Sequence edits in a minibinder against a MafI family immunity protein

The target was a MafI family immunity protein from Xanthomonadaceae.

Target sequence: MSRELSFIDKCIRGQELPDGIDGAVQAWHDDASIEMELSEYIGLTEEEYSAWLLDSSVILSVITARTNGQTFDEYIKGAMALPLAARGQGLSENSPVVKWLRRTGRIK

Starting binder sequence: MSEKKYIEKLKKVLERYIKVLIEINGGSEETAEEIQEELKELIKDQIDTGLSFWELIQNIKQIIQQFLSE

Co-folded model of the target and the binder:
Amino acid sequence: MSRELSFIDKCIRGQELPDGIDGAVQAWHDDASIEMELSEYIGLTEEEYSAWLLDSSVILSVITARTNGQTFDEYIKGAMALPLAARGQGLSENSPVVKWLRRTGRIK
Amino acid sequence: MSEKKYIEKLKKVLERYIKVLIEINGGSEETAEEIQEELKELIKDQIDTGLSFWELIQNIKQIIQQFLSE
């Protein structure tokens, strides 16, 4: 019996590409034997899942944060302190994800 | 997969999305409850479109955003 890696774990290990996430969501939906929640199946924390629902491109930021050993909000806070060109993932001050993090007190 | 379980999976994702949108807008639990009551009808309206699960989610998200933005 083997333990199945989450989609995020596979991306970090180079076994999946981030743009395959739509297929992972469809696989979760199509397999009635999967009892876990979508966030758990993809490998997202509750915070990451909320952000991802707001803006699906966030998945790249999640992978980068995990690779850096950071929480998602630590990564976003640090990225927003950089000049726009140095951020790498295209995050903006007007992003609904940034708004949500501020509204919920996770970043300043 | 049964139609009931398919709909339940859709609802769970959309209910979380509604909660997050309410948190951004500074809205109340009352507003969230109003949208969630209408969620069953939104799902019924979209289920016949032939879209994939994720495409249905994106379309319904857009409808919910328009409802909140006025």

All structures and binding effects described here were predicted by computation, and none was measured in a laboratory.

1. V13D+F53Y was computed to be about neutral, and the starting design remained the parent sequence. In binder helix 1, V13 had only grazed target L38, Y49 and L53, whereas D13 hydrogen-bonded to Y49. In helix 3, the tyrosine kept the phenylalanine's contacts with target V25 and W28 but exchanged H29 for L38. Binder K9 lost its hydrogen bonds to the target backbone, so gains and losses may have cancelled.

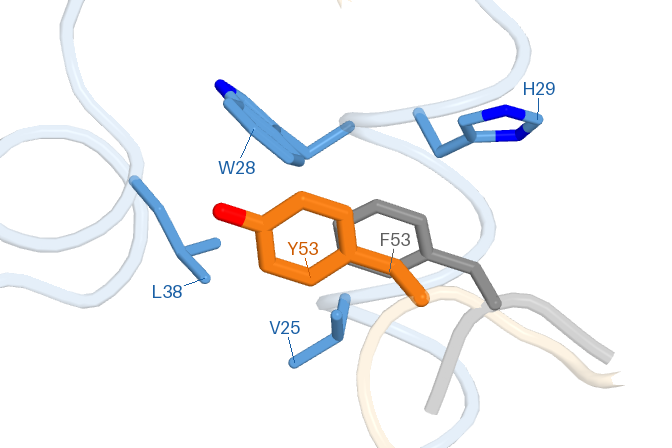
F53Y with target V25, W28, H29 and L38, showing the old side chain in gray, the new one in orange and target residues in blue. Dashes in these pictures mark polar contacts in a single prediction; some don't hold up in repeat predictions, and the text doesn't count them.

2. M1S+Y17L was expected to enhance affinity, and this mutant became the parent sequence. The N-terminal methionine had rested against target H29, D30 and A32, while serine made no lasting contact. Binder Y6 gained backbone hydrogen bonds with target H29 and D30, perhaps using the vacated space. In helix 1, the smaller L17 preserved the tyrosine's hydrophobic contact with target L53. Neither edit could be credited separately.

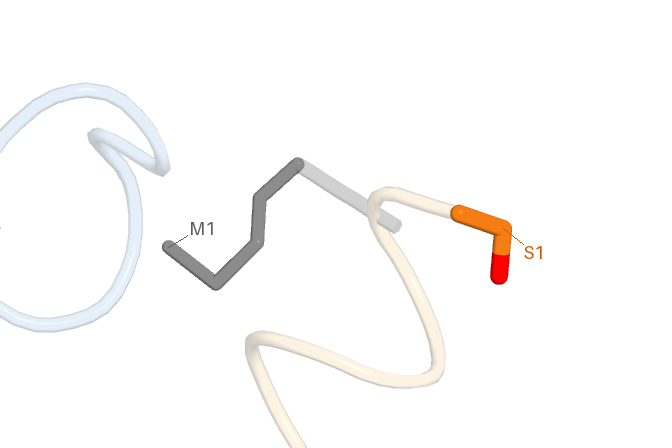
M1S, with the old binder overlaid on the new pose and no target residue near enough to draw.

3. Y6R+V13D was computed to be strongly unfavorable. Early in helix 1, arginine retained a hydrogen bond to the backbone of target H29 and contact with A32, but lost the tyrosine's interactions with D30. D13 again bonded to target Y49, giving up the valine's contact with W28, and binder K9 lost its bond to the W28 backbone. Placing a carboxylate among nonpolar residues may have been costly, although V13D had been tolerated in the different context of mutant 1.

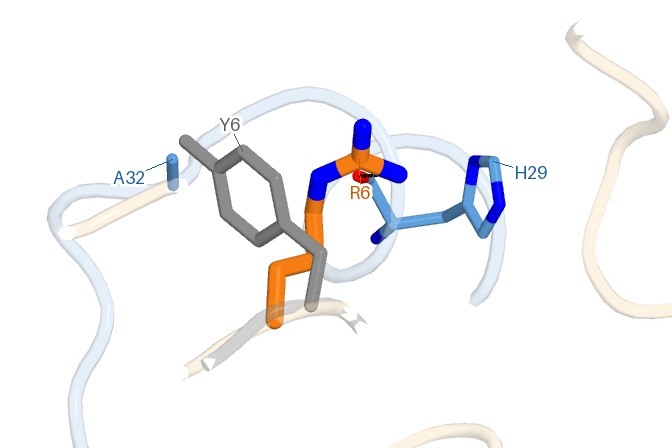
Y6R with target H29 and A32, the old binder being overlaid on the new pose.

4. L21V+N25D was expected to reduce affinity. These residues, late in helix 1, had only brushed target L54 and R103, respectively, and neither replacement held a contact. Such marginal losses explained little. Valine and aspartate are both relatively poor helix formers, so an effect on the binder's own structure was possible.

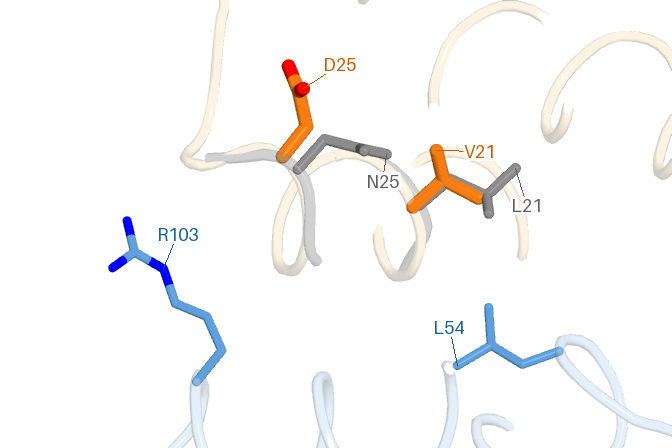
L21V+N25D with target L54 and R103.

5. Y6H+V13W was computed to be strongly unfavorable. The mutant could not be placed reliably on the target, so its contacts could not be interpreted. In the parent sequence, Y6 had lain along target H29, D30 and A32, and V13 against W28. A plausible inference was that the large indole did not fit a space occupied by valine, although the edits were not separated here.

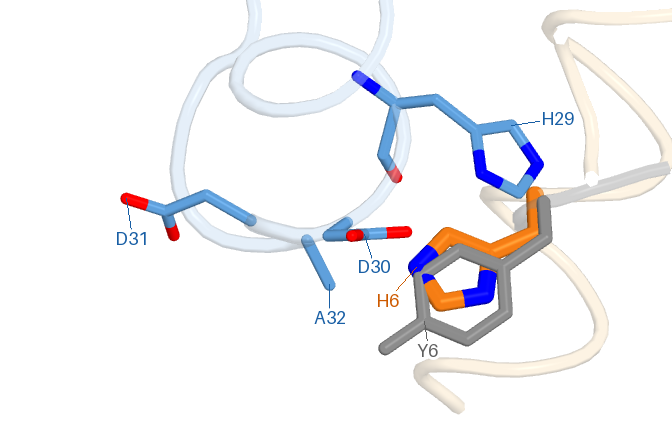
Y6H with target H29, D30, D31 and A32.

6. The mutant K12N+W54Y was expected to bind less tightly than the parent sequence. In helix 1, the shorter, neutral asparagine lost the lysine's salt bridge to target E37. In helix 3, W54 had hydrogen-bonded to target D22 and lain against W52 and L53, whereas tyrosine merely skimmed S56. The loss of the broad indole surface offered a likely explanation, but the contribution of K12N was unresolved.

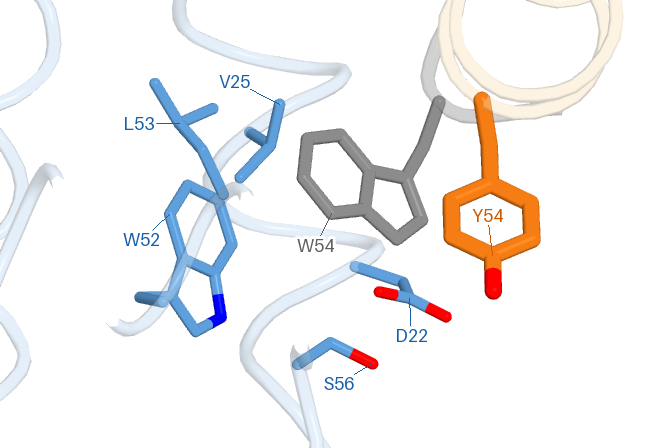
W54Y with target D22, V25, W52, L53 and S56.

7. V20A was computed to be essentially neutral and was not retained. This helix 1 valine had contacted target S50, L54 and W100, of which alanine reached only L54. Binder K61 also lost contact with target L54. Either the valine's additional surface contributed little, or alanine's greater helix propensity made up for it.

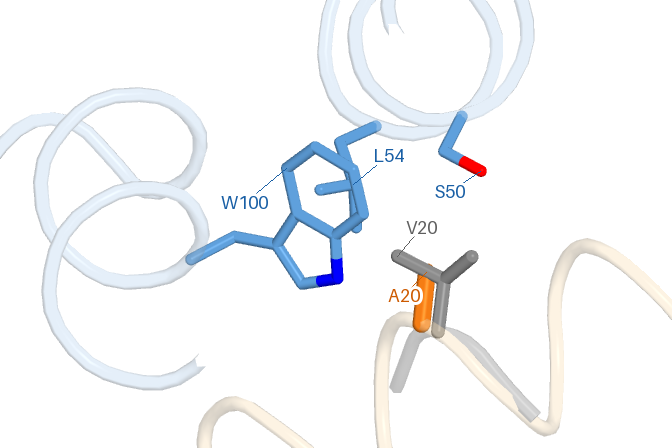
V20A with target S50, L54 and W100.

8. Q65E was expected to leave affinity about unchanged and was not carried forward. Neither glutamine nor glutamate at this helix 3 position made a persistent contact with the target, consistent with the added charge having little effect.

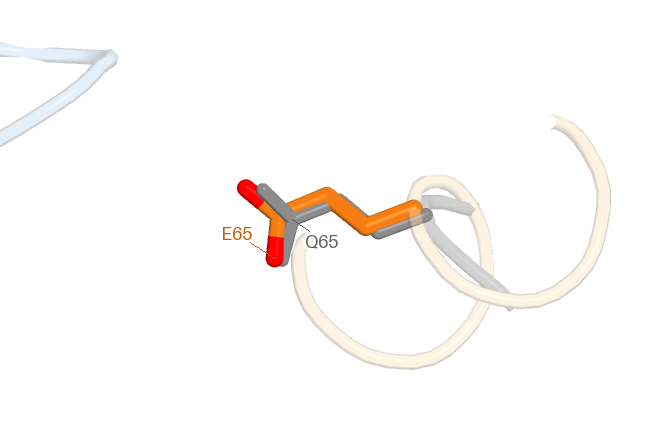
Q65E, with no target residue near enough to draw.

9. For K5E, the computed effect was negligible, and the parent sequence was kept. Near the start of helix 1, lysine had touched target A32 and formed a salt bridge with E35, while glutamate only grazed A32. Tolerance of the charge reversal suggested that this peripheral ion pair was worth little. Binder Y6 also lost its backbone hydrogen bond to target H29 without evident cost.

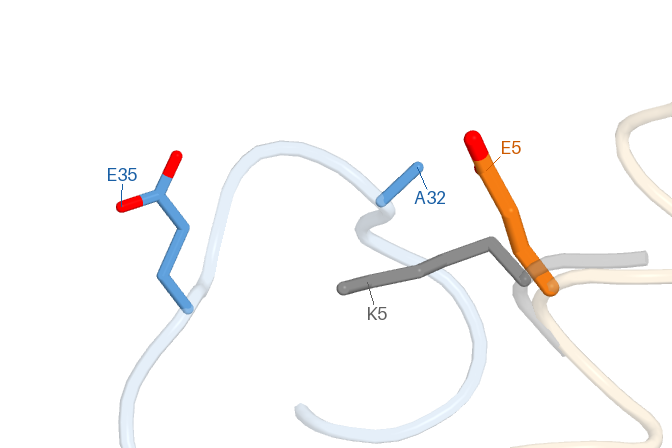
K5E with target A32 and E35.

10. K9S was computed to be unfavorable. From helix 1, lysine had reached past target W28 and H29 to hydrogen-bond with the backbone of W28, D31 and I34. Serine retained only contact with W28, and nearby binder Y6 lost its interactions with target D30. This site apparently needed a long side chain able to deliver a hydrogen-bond donor to the backbone carbonyls.

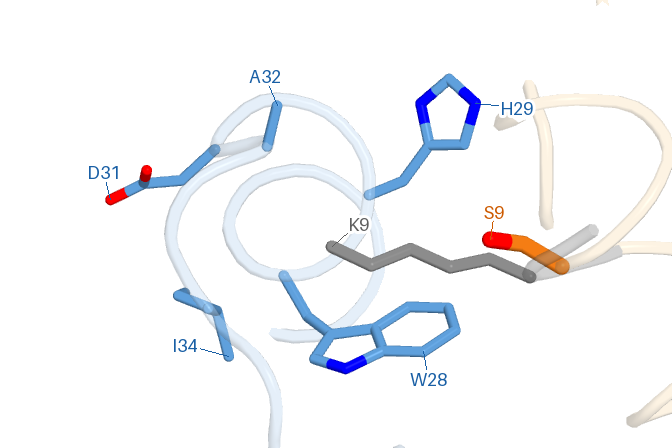
K9S with target W28, H29, D31, A32 and I34.

11. K5Y+S52Y was expected to have little effect on affinity and was not adopted. Y5 kept contact with target A32 but could not form the salt bridge to E35. In the binder loop preceding helix 3, Y52 lay against target Q26, which serine had scarcely reached. Binder W54 lost its hydrogen bond to target D22. Aromatic surface added at these edges of the interface thus brought no net benefit.

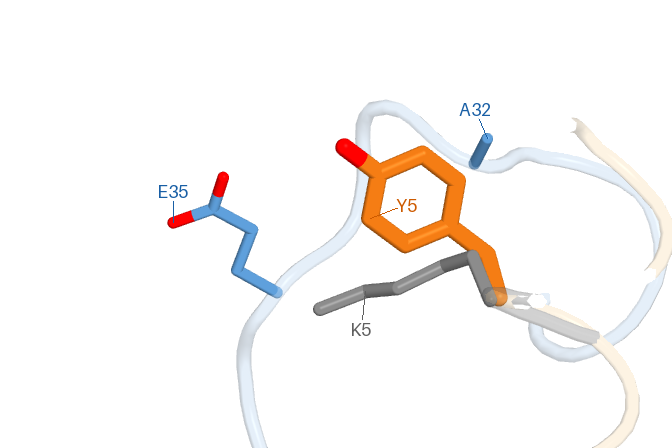
K5Y with target A32 and E35.

12. V20F was expected to reduce affinity substantially. Phenylalanine contacted the same target residues as valine, namely S50, L54 and W100. However, binder E23, one helical turn away, lost its hydrogen bond to target W100 and its contact with T104. The ring probably wedged this end of helix 1 away from the target. Together with V20A, this suggested that position 20 tolerated a loss of volume far better than a gain.

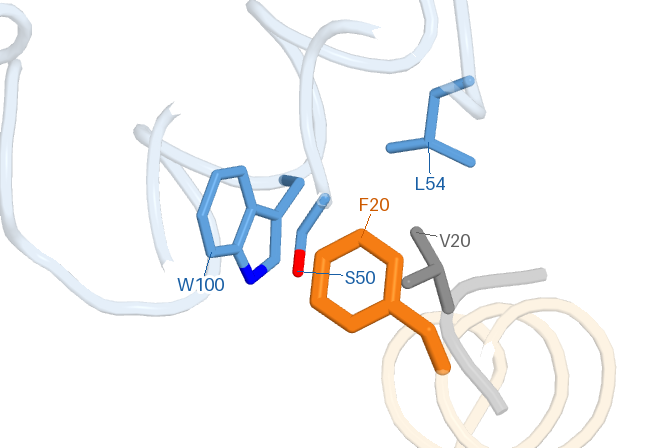
V20F with target S50, L54 and W100.

13. Y6H alone was computed to be roughly neutral, leaving the parent sequence in place. Like tyrosine, histidine lay against target H29 and D30 and hydrogen-bonded with H29, although it lost the A32 contact and the bond to the D30 backbone. The smaller ring therefore seemed an adequate substitute. This pointed to V13W, alone or through the combination, as the source of the penalty in mutant 5.

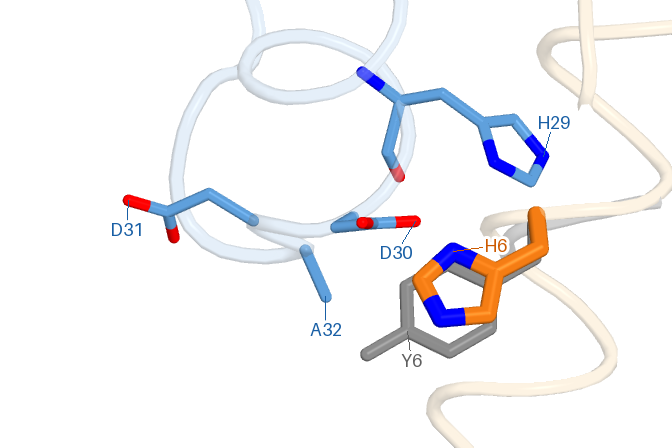
Y6H with target H29, D30, D31 and A32.

14. V13L+L17I was computed to be highly unfavorable, although both helix 1 edits were conservative. L13 lost the valine's contact with target W28 and only brushed Y49, while I17 retained contact with target L53. Binder Y6 also lost its interactions with target D30. Extra length at position 13 or β-branching at position 17 may have disturbed the seating of the helix, but the two could not be distinguished.

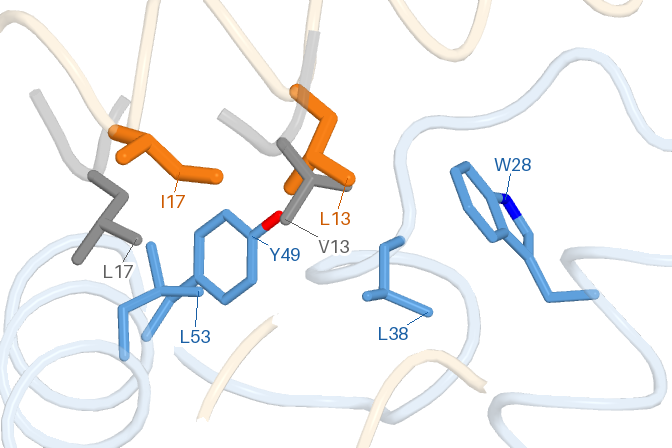
V13L+L17I with target W28, L38, Y49 and L53.

15. R16L was expected to reduce affinity. In the middle of helix 1, arginine had formed a salt bridge with target E46 and hydrogen bonds to the E46 backbone and S50, while lying along Y49 and L53. Leucine preserved the contacts with Y49 and L53 but none of the polar interactions. The site therefore appeared to reward the guanidinium group as well as the aliphatic stem.

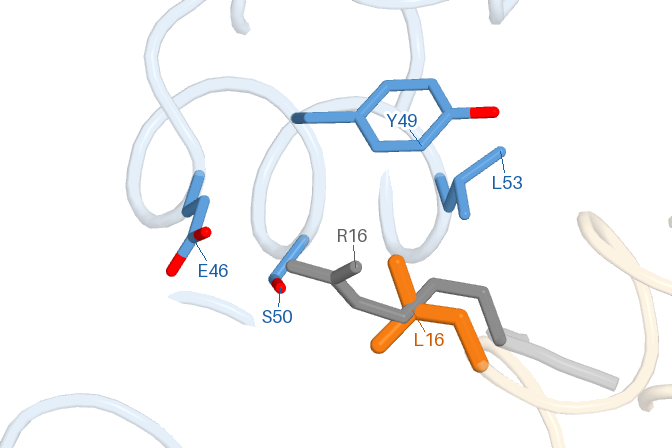
R16L with target E46, Y49, S50 and L53.

16. The computed effect of V13Q+S52H was strongly unfavorable. Q13 hydrogen-bonded to target E37 and Y49 but abandoned W28, and H52 in the binder loop gained a hydrogen bond to target Q26. These new bonds evidently did not compensate for other changes, which included loss of the contact between binder E23 and target T104. Because a larger residue at position 52 had been tolerated in mutant 11, V13Q was the likelier cause, though it was not isolated.

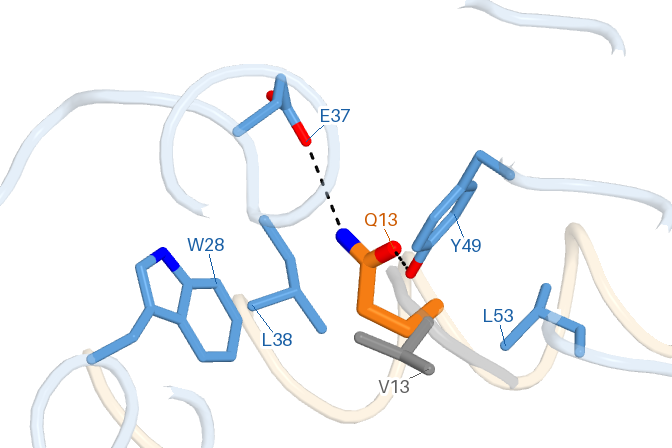
V13Q with target W28, E37, L38, Y49 and L53.

17. L17Q+E23D was expected to reduce affinity sharply. No dependable bound arrangement emerged, so only the former contacts of these helix 1 residues could guide interpretation. Glutamine would have put a polar amide where leucine had met target L53. Aspartate may have been too short to reproduce the glutamate's hydrogen bond to target W100 and contact with T104. Either edit, or both, could have been responsible.

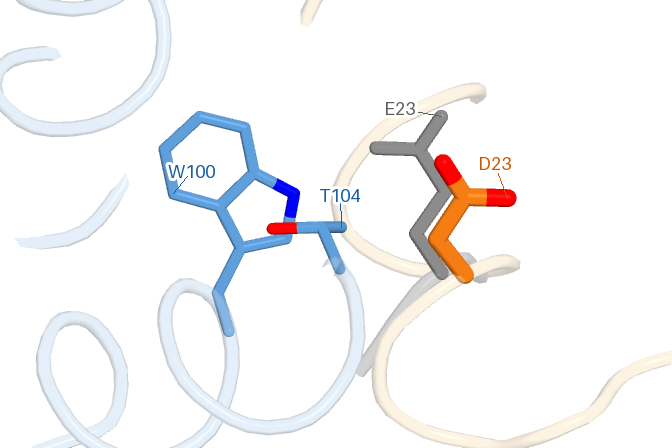
E23D with target W100 and T104.

18. Y6R alone was computed to be strongly favorable and was carried forward. Arginine lay along target H29, D30 and A32 without the tyrosine's hydrogen bonds. New contacts formed between binder L10 and target H29, binder V13 and target L53, and binder F53 and target L38, while the salt bridge from binder K12 to target E37 was lost. The flexible, cationic side chain may have suited the acidic surface around target D30 and D31 and let the helices settle more closely. The contrast with mutant 3 implicated V13D in that mutant's penalty.

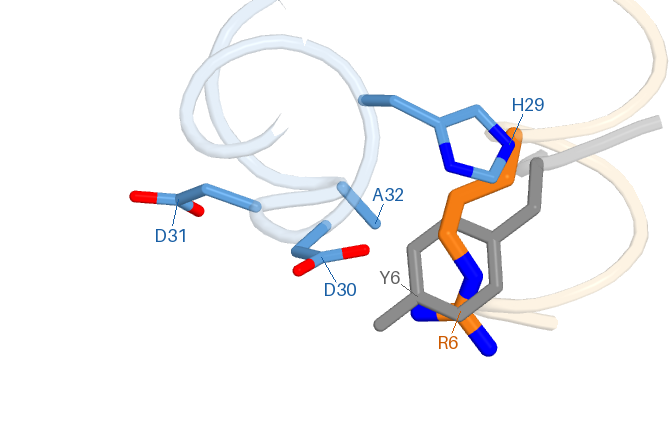
Y6R with target H29, D30, D31 and A32.

Mutant 18 was the best design overall. It carried M1S+Y17L+Y6R, had a confidently modelled interface, and was predicted to bind much more strongly than the starting design.

Final binder sequence: SSEKKRIEKLKKVLERLIKVLIEINGGSEETAEEIQEELKELIKDQIDTGLSFWELIQNIKQIIQQFLSE

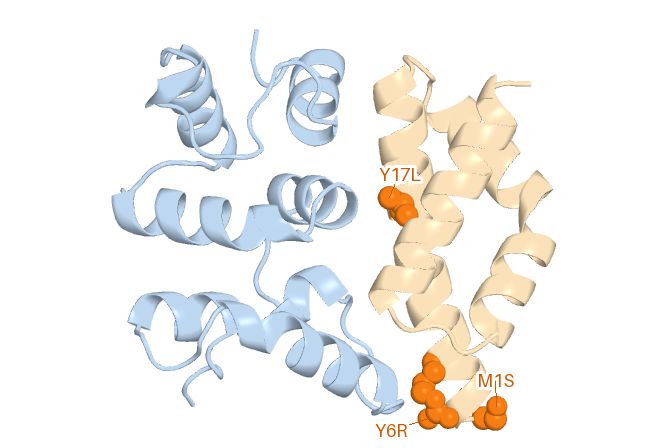
The final complex, with the target in pale blue, the binder in pale orange and the side chains that differ from the start as orange spheres.

The predictions favored a binder whose first helix presented long, basic side chains at positions 6, 9 and 16. Arginine at 6 lay along target H29, D30 and A32, lysine at 9 bonded to the backbone of target W28, D31 and I34, and arginine at 16 engaged target E46 and S50. On the same face, the predictions favored compact nonpolar residues: valine at 13 against target W28, L38 and L53, leucine at 17 against L53, and valine or alanine at 20 against L54.

The best design also kept binder E23 and I24 near target W100, with helix 3 supplying F53 against target V25 and L38, W54 against D22 and W52, and K61 at the backbone of L53 and L54. These residues were never edited singly, so their individual importance remained uncertain. Edits at binder positions 5, 52 and 65 offered no predicted gain.

The predictions argued against a bulky ring at position 20, a short side chain at 9 and a purely nonpolar one at 16. On evidence from paired edits, they also generally disfavored larger or polar residues at 13, even when these made new hydrogen bonds, and suggested caution in shortening E23 or replacing W54.